# Side-chain changes in a minibinder against a Streptomyces DUF5133 protein

The target is a DUF5133 domain-containing protein from Streptomyces.

Target sequence: MLMAHPVILRGLVDRYHELLAQDSAQGSQETRCQLEDVTYTLCVSTGTRTADEALAVAEQQLTAALRDPALRVGRPLDAQLTAS

Starting binder sequence: MSILEDILFWMSRLEAAANETDDKELKRLVKKLIKNRDGSIEKLYEIAKEIEDYISKNPEVPVRARAAAQTLAIILDVAR

Co-folded model of the target and the binder:
Amino acid sequence: MLMAHPVILRGLVDRYHELLAQDSAQGSQETRCQLEDVTYTLCVSTGTRTADEALAVAEQQLTAALRDPALRVGRPLDAQLTAS
Amino acid sequence: MSILEDILFWMSRLEAAANETDDKELKRLVKKLIKNRDGSIEKLYEIAKEIEDYISKNPEVPVRARAAAQTLAIILDVAR
């Protein structure tokens, strides 16, 4: 199973909650589509089939990352990703 | 799994999703993205944002393509 980098997983979870709050304040078709899209990504990233399952797995992985510095930080990606 | 591998994974998913559509402009933009795979993170981010902008104006684009583009933009934003 492909394991998302913890920083990316945190970004996805934060985006999900941001969109959920935005939808509650002012629902729009665009916001609901974006929420559906990030939910899909969370499911793919966690190997689950529902948003509730995906969030539960993501929280477990993020909690584990806080306790394991190797999972939390990982290798620096700047040299590889920023090379032209 | 590295962030680079995450980028490549989502680029591949976006390419596959675009190939399943008849949307020539989406296909063109995704091909532009793929042609720049060895380019800078900033260049990839620019193209990903072009794709997101296109999708915002064309909500008929399937969720698989929309989600991949959104995810790629999030990852590239984190990486830049």

All structures and outcomes described here are computed predictions, and none has been checked by experiment.

## 1. W10F

W10F gives a poorer predicted binder than the starting design, which remains the incumbent. W10, on the binder's first helix, lies against T41 and V44 on a target helix. With phenylalanine there, the binder cannot be placed reliably on the target. The side chain is still aromatic, so the loss suggests that this patch needs the broader surface of the indole.

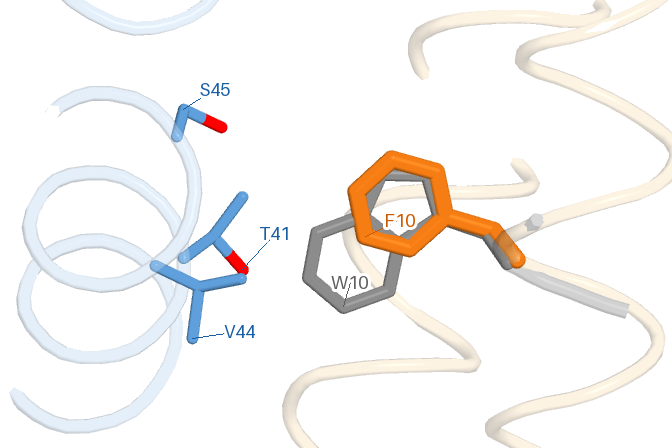
W10F overlaid on the incumbent's pose, with the old side chain in gray, the new one in orange and target T41, V44 and S45 in blue. The close-ups each come from a single predicted structure, whose polar contacts are dashed; the description keeps to bonds found in a majority of the models.

## 2. I74F

I74F is predicted to strengthen binding greatly, and this variant becomes the incumbent. The isoleucine, on the binder's fourth helix, rests against target R15, whereas the phenylalanine lies on target G11 and L12. Glycine has no side chain and leaves a shallow spot on a helix. A flat ring probably covers that spot well while reaching the hydrophobic leucine next door.

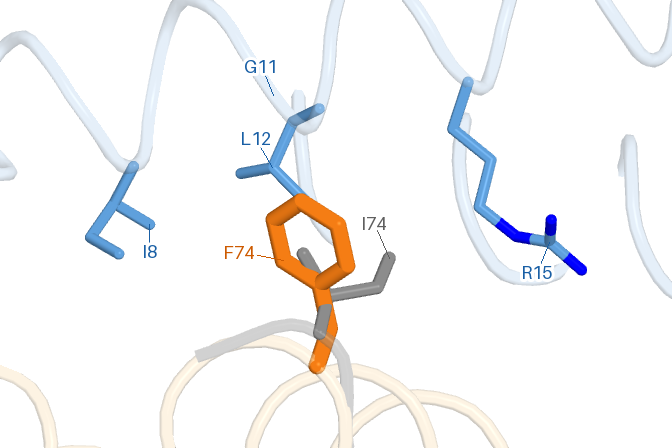
I74F with target I8, G11, L12 and R15.

## 3. M1F+R66E

M1F+R66E makes a much poorer predicted binder and is dropped. In the incumbent, binder M1 touches L2 and M3 in the target's N-terminal loop, and R66 on the fourth helix forms salt bridges with target E36 and D37. The variant has no dependable docking position. Setting a carboxylate opposite acidic residues is the likelier problem, although its effect cannot be separated from that of M1F.

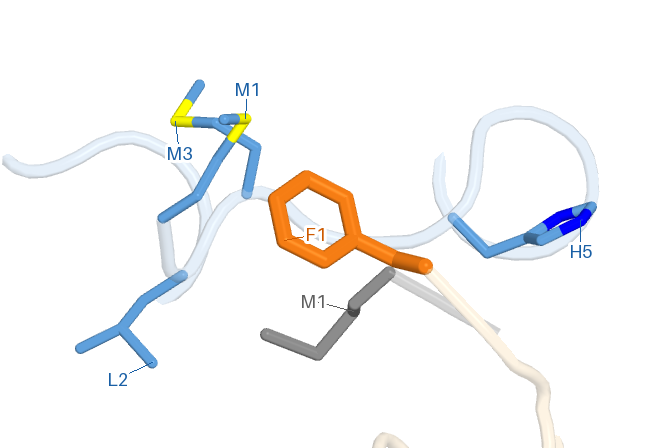
M1F overlaid on the incumbent's pose, with target M1, L2, M3 and H5.

## 4. T71Y

T71Y is predicted to weaken binding sharply, so the threonine stays. Binder T71, on the fourth helix, both touches target T41 and hydrogen-bonds to it. Tyrosine also carries a hydroxyl, but at the far end of a large ring. It probably cannot fit where the helices approach so closely, which would explain why no convincing complex emerges.

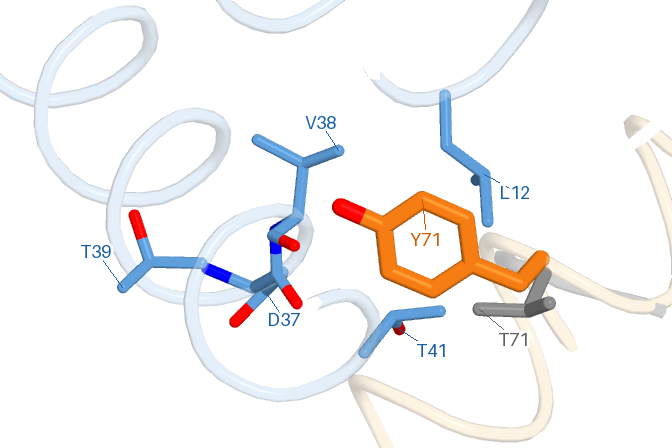
T71Y placed on the incumbent's pose, with target L12, D37, V38, T39 and T41.

## 5. F74L+I75P

With F74L+I75P, the design is a far poorer predicted binder, and neither change is kept. Binder F74 covers target G11 and L12 while its neighbor I75 meets target I8, but the variant's placement is uncertain. Leucine gives up the ring, and proline removes a backbone hydrogen-bond donor and may distort the fourth helix. Either could account for the loss.

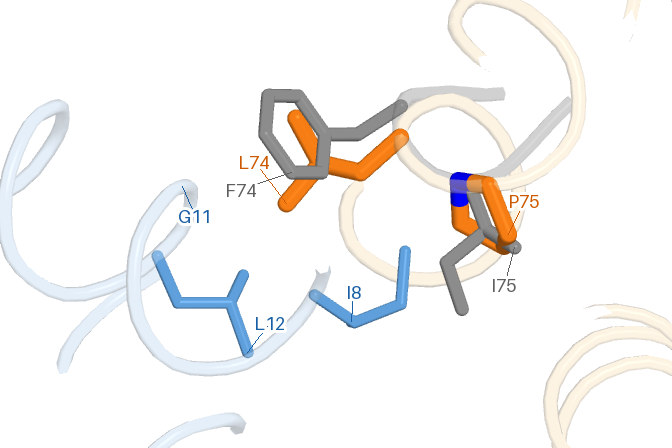
F74L+I75P overlaid on the incumbent's pose, with target I8, G11 and L12.

## 6. I3L

I3L leaves predicted binding about where it was, and the incumbent stands. I3, near the start of the binder's first helix, leans on target H5. Leucine keeps that contact and also reaches target I8, while binder Q70 picks up a hydrogen bond to target D37. The extra contacts bring no clear benefit, and the two similarly sized aliphatic side chains seem interchangeable.

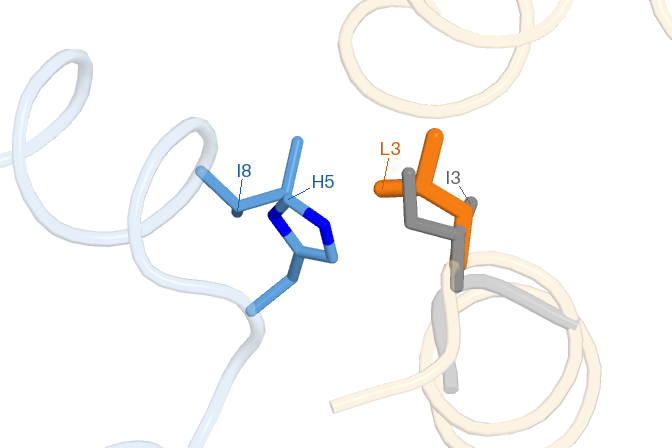
I3L with target H5 and I8, the incumbent superimposed on the variant's pose.

## 7. W10S

A large predicted weakening of binding follows from W10S, which is discarded. Serine is too short to replace the surface that binder W10 presents to target T41 and V44, and no well-defined complex results. The loss is greater than with phenylalanine, consistent with a preference for a large hydrophobic side chain here.

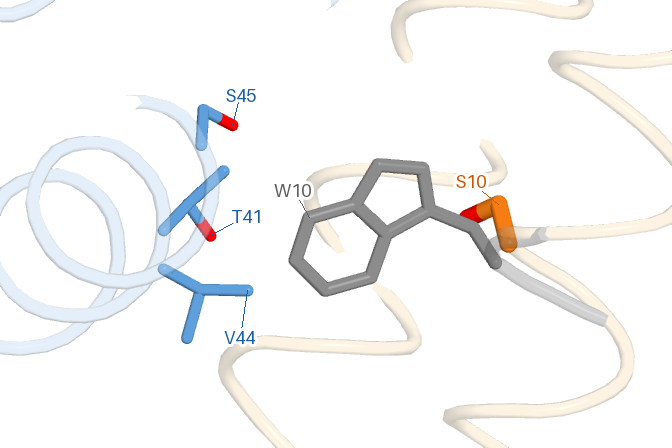
W10S placed on the incumbent's pose, with target T41, V44 and S45.

## 8. V78F

V78F is neither a better nor a poorer predicted binder to any clear degree, so valine stays. Near the end of the binder's fourth helix, V78 touches target I8, and the phenylalanine touches target V7 instead. This looks like an even exchange of hydrophobic contacts at the edge of the interface, where there is room for a ring.

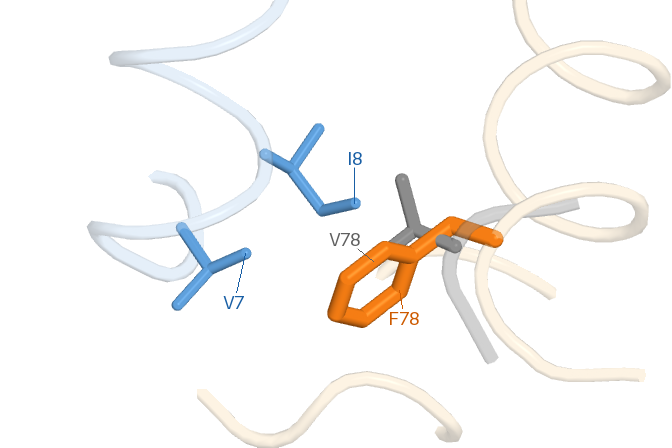
V78F with target V7 and I8.

## 9. A67L

A67L yields a much poorer predicted binder and is not kept. Binder A67, on the fourth helix, nestles against target D37 and Y40. With leucine, the binder's position on the target becomes unclear. A contact made by a lone methyl group implies a narrow gap, and the larger side chain probably forces the helices apart.

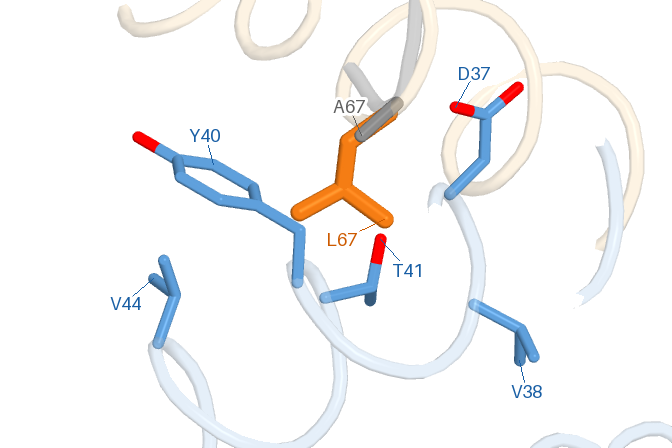
A67L overlaid on the incumbent's pose, with target D37, V38, Y40, T41 and V44.

## 10. I3N

I3N is predicted to weaken binding severely, leaving the incumbent in place. Binder I3 lies against target H5, but the asparagine variant has no trustworthy bound arrangement. Since leucine is tolerated and asparagine is only somewhat smaller, polarity is the likely cause. An amide is costly to shield from water unless it finds hydrogen-bond partners.

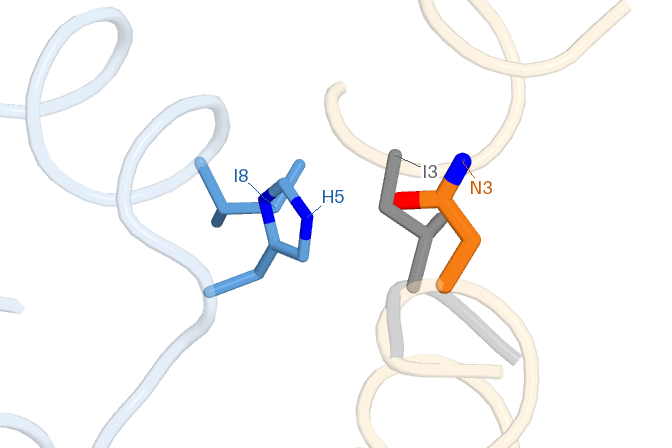
I3N placed on the incumbent's pose, with target H5 and I8.

## 11. S2H+V78L

S2H+V78L makes essentially no difference to predicted binding and is not carried forward. Position 2, in the binder's N-terminal loop, only grazes target H5 as either serine or histidine. Binder L78 meets target I8 just as the valine does. Binder I3 and D6 also gain contact with I8, without evident benefit. Both changed positions appear tolerant, although offsetting effects cannot be excluded.

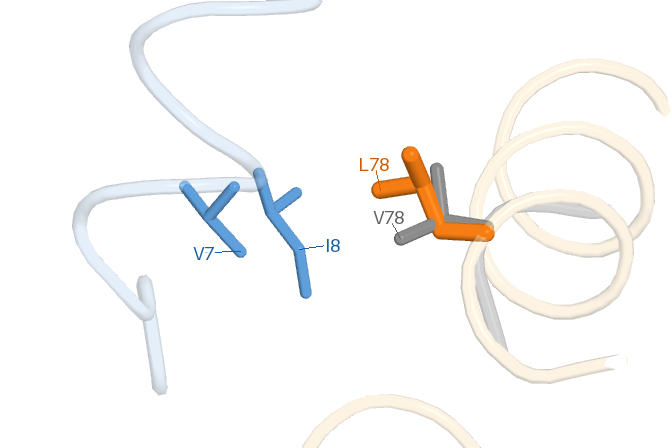
V78L with target V7 and I8, the incumbent superimposed on the variant's pose.

## 12. R13Q+F74M

R13Q+F74M is a poorer predicted binder, and the incumbent holds. R13, on the binder's first helix, hydrogen-bonds to target Y40 and lies along V44, whereas the shorter glutamine makes no lasting contact. At binder position 74, methionine retains target L12 but loses G11, perhaps because a flexible chain covers less of that surface than a ring. Both changes remove contacts, so neither can take the blame alone.

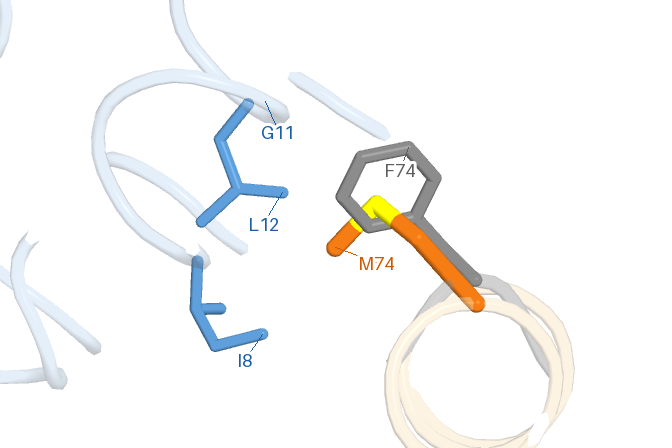
F74M with target I8, G11 and L12.

## 13. I3H

I3H is predicted to weaken binding and is set aside. The binder's new histidine still sits against target H5, so the contacts alone do not explain the loss. The result does fit a hydrophobic preference at position 3, with isoleucine and leucine level, the more polar histidine behind them and asparagine further back.

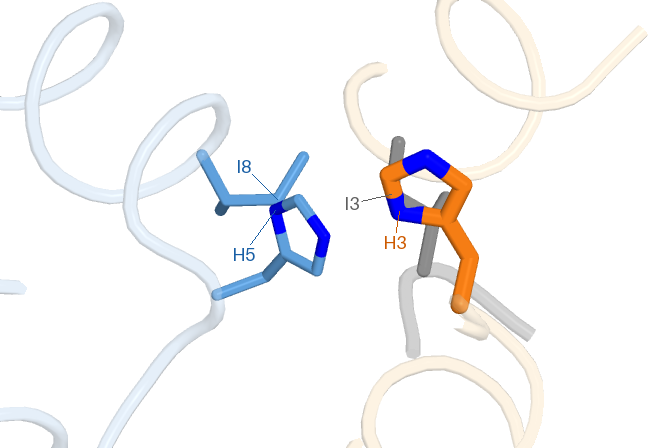
I3H with target H5 and I8.

## 14. A67Y+Q70N

The pair A67Y+Q70N produces a far poorer predicted binder and is dropped. Binder A67 fits against target D37 and Y40, while Q70, a turn further along, only brushes target R15, Q34, D37 and V38. The variant cannot be docked with any certainty. Given the result for leucine alone at 67, crowding by tyrosine is the natural suspect, though Q70N may contribute.

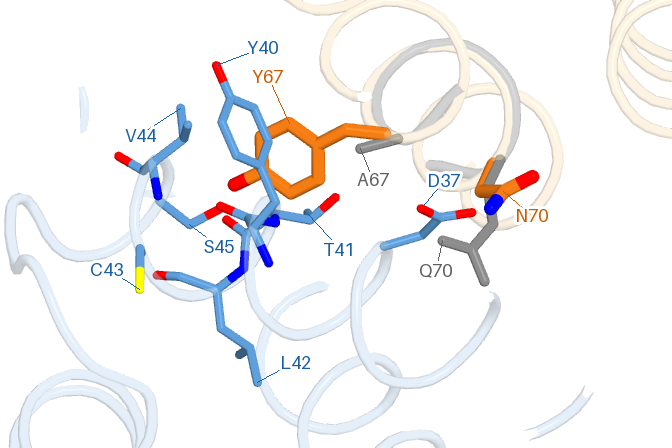
A67Y+Q70N overlaid on the incumbent's pose, with target D37 and Y40 through S45.

## 15. M1S+F74Y

M1S+F74Y is predicted to weaken binding greatly, so the incumbent is unchanged. Binder M1 contacts target L2 and M3, and binder F74 covers target G11 and L12, but the variant's own contacts are too uncertain to read. Serine removes hydrophobic surface at the terminus, while tyrosine may push a hydroxyl into a snug, nonpolar site. This comparison alone cannot distinguish the two effects.

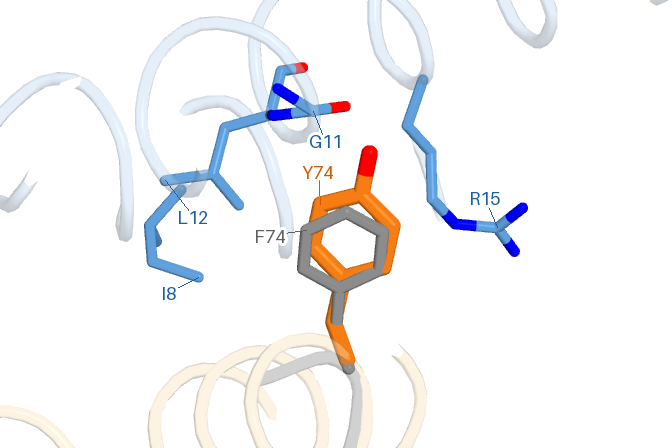
F74Y placed on the incumbent's pose, with target I8, G11, L12 and R15.

## 16. S2Y+F74D

S2Y+F74D gives a much poorer predicted binder and is discarded. Binder S2 scarcely reaches target H5, whereas F74 is well seated on target G11 and L12. No reliable complex is obtained for the variant. Replacing the ring with a short, charged side chain beside a leucine is probably the main cost, though the tyrosine is not tested separately.

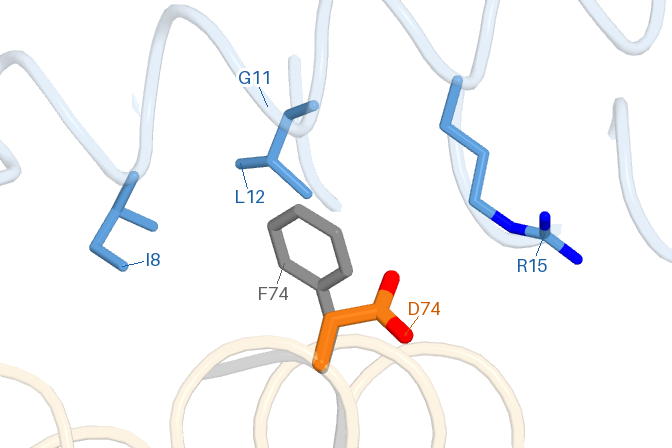
F74D overlaid on the incumbent's pose, with target I8, G11, L12 and R15.

## 17. R66K

R66K is predicted to weaken binding by a wide margin, and arginine stays. Binder R66 forms salt bridges with target E36 and D37 and also lies against D37. Lysine keeps the positive charge, yet the bound position is no longer well defined. Charge alone therefore seems insufficient, and the reach and broad hydrogen-bonding edge of the guanidinium may be needed to engage both carboxylates.

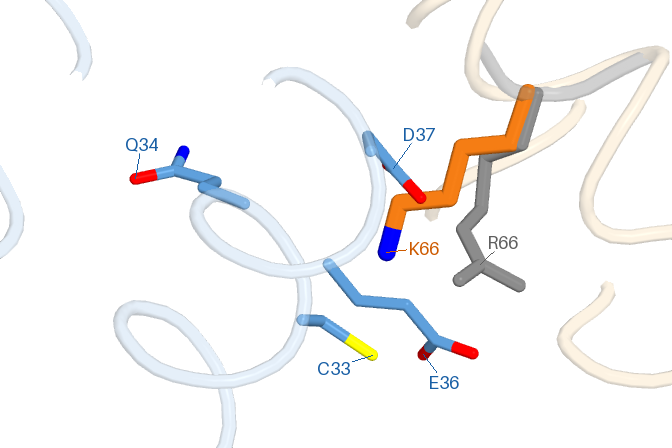
R66K placed on the incumbent's pose, with target C33, Q34, E36 and D37.

## 18. M1S+S56V

M1S+S56V is a far better predicted binder, and both changes join F74 in the new incumbent. Where binder M1 rests on target L2 and M3, S1 keeps the L2 contact and makes a backbone-to-backbone hydrogen bond with M3. The smaller side chain may let the two main chains draw together.

Position 56, on the binder's third helix, has no persistent target contact as either serine or valine, so contacts do not explain any part it plays. The gain belongs to the pair. It does show that S1 can be accommodated, which points toward F74Y as the problem in variant 15.

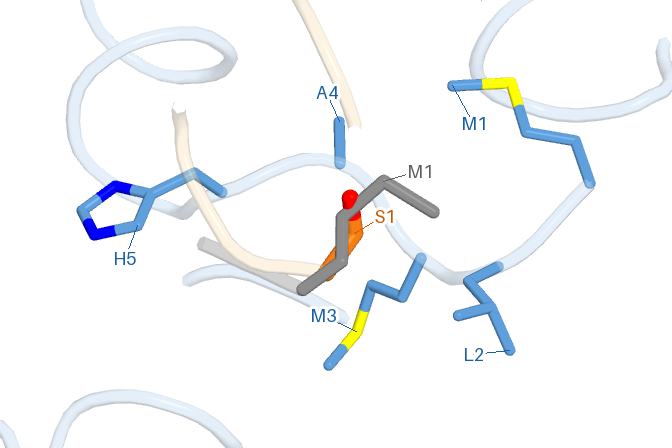
M1S with target M1, L2, M3, A4 and H5.

## 19. Q70R

Q70R is predicted to strengthen binding, and the variant takes over as incumbent. The glutamine on the binder's fourth helix only skims target D37 and V38. Arginine forms salt bridges with target E30 and D37 and lies along Q34 and D37. Its length and positive charge probably let it make fuller use of the acidic stretch that binder R66 already engages.

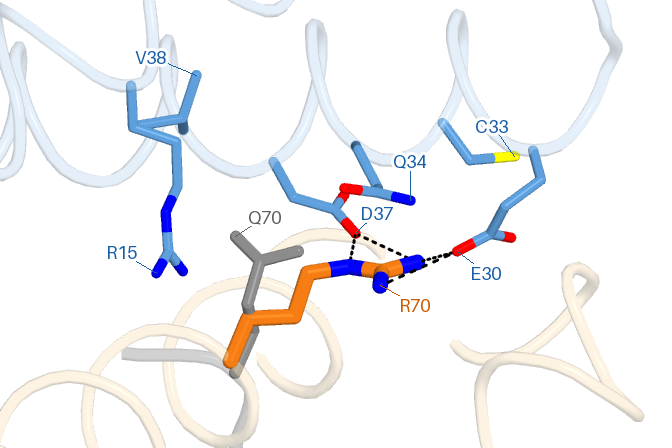
Q70R with target R15, E30, C33, Q34, D37 and V38.

## The final design and what the target wants

The best design overall is variant 19, which carries M1S+S56V+Q70R+I74F relative to the start. It is a far better predicted binder than the starting design, and its interface is modelled with confidence.

Final sequence: SSILEDILFWMSRLEAAANETDDKELKRLVKKLIKNRDGSIEKLYEIAKEIEDYIVKNPEVPVRARAAARTLAFILDVAR

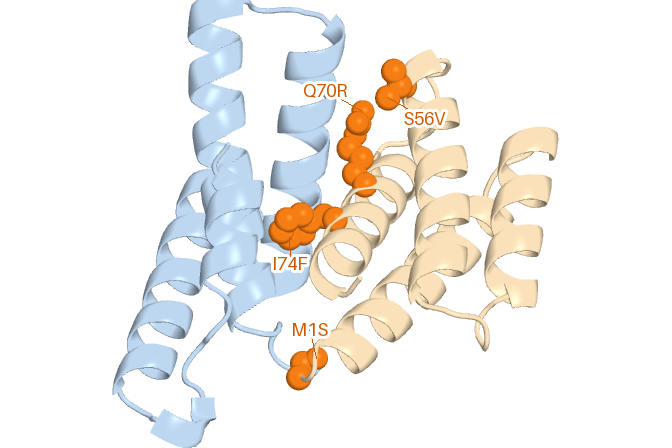
The final complex, with the target in pale blue, the binder in pale orange and the side chains that differ from the start as orange spheres.

The predictions favor a binder whose fourth helix changes character along its length. Opposite the target's acidic E30, E36 and D37, they favor arginine at binder positions 66 and 70. Close against target D37, Y40 and T41, they favor the binder's small A67 and hydrogen-bonding T71. Further along, they favor phenylalanine at 74, covering target I8, G11 and L12, with binder I75 and V78 adding hydrophobic contact to I8.

On the binder's first helix, the preferred side chains are tryptophan at 10, against target T41 and V44, and isoleucine or leucine at 3, against target H5. In the final model, binder D6 hydrogen-bonds to the backbone of target H5, and binder F9 and R13 touch target V44, though no variant isolates their contributions. Binder S1 and V56 are favored as a pair. S1 bonds to the backbone of target M3, and in the final complex V56 touches target E30. Binder position 78, and probably position 2, allow some freedom.

The predictions argue against bulk at binder positions 67 and 71, polar side chains at 3, smaller ones at 10, and even lysine in place of R66. Proline at 75, glutamate at 66, and leucine, methionine, tyrosine or aspartate at 74 also look best avoided, although each appears only alongside a second change.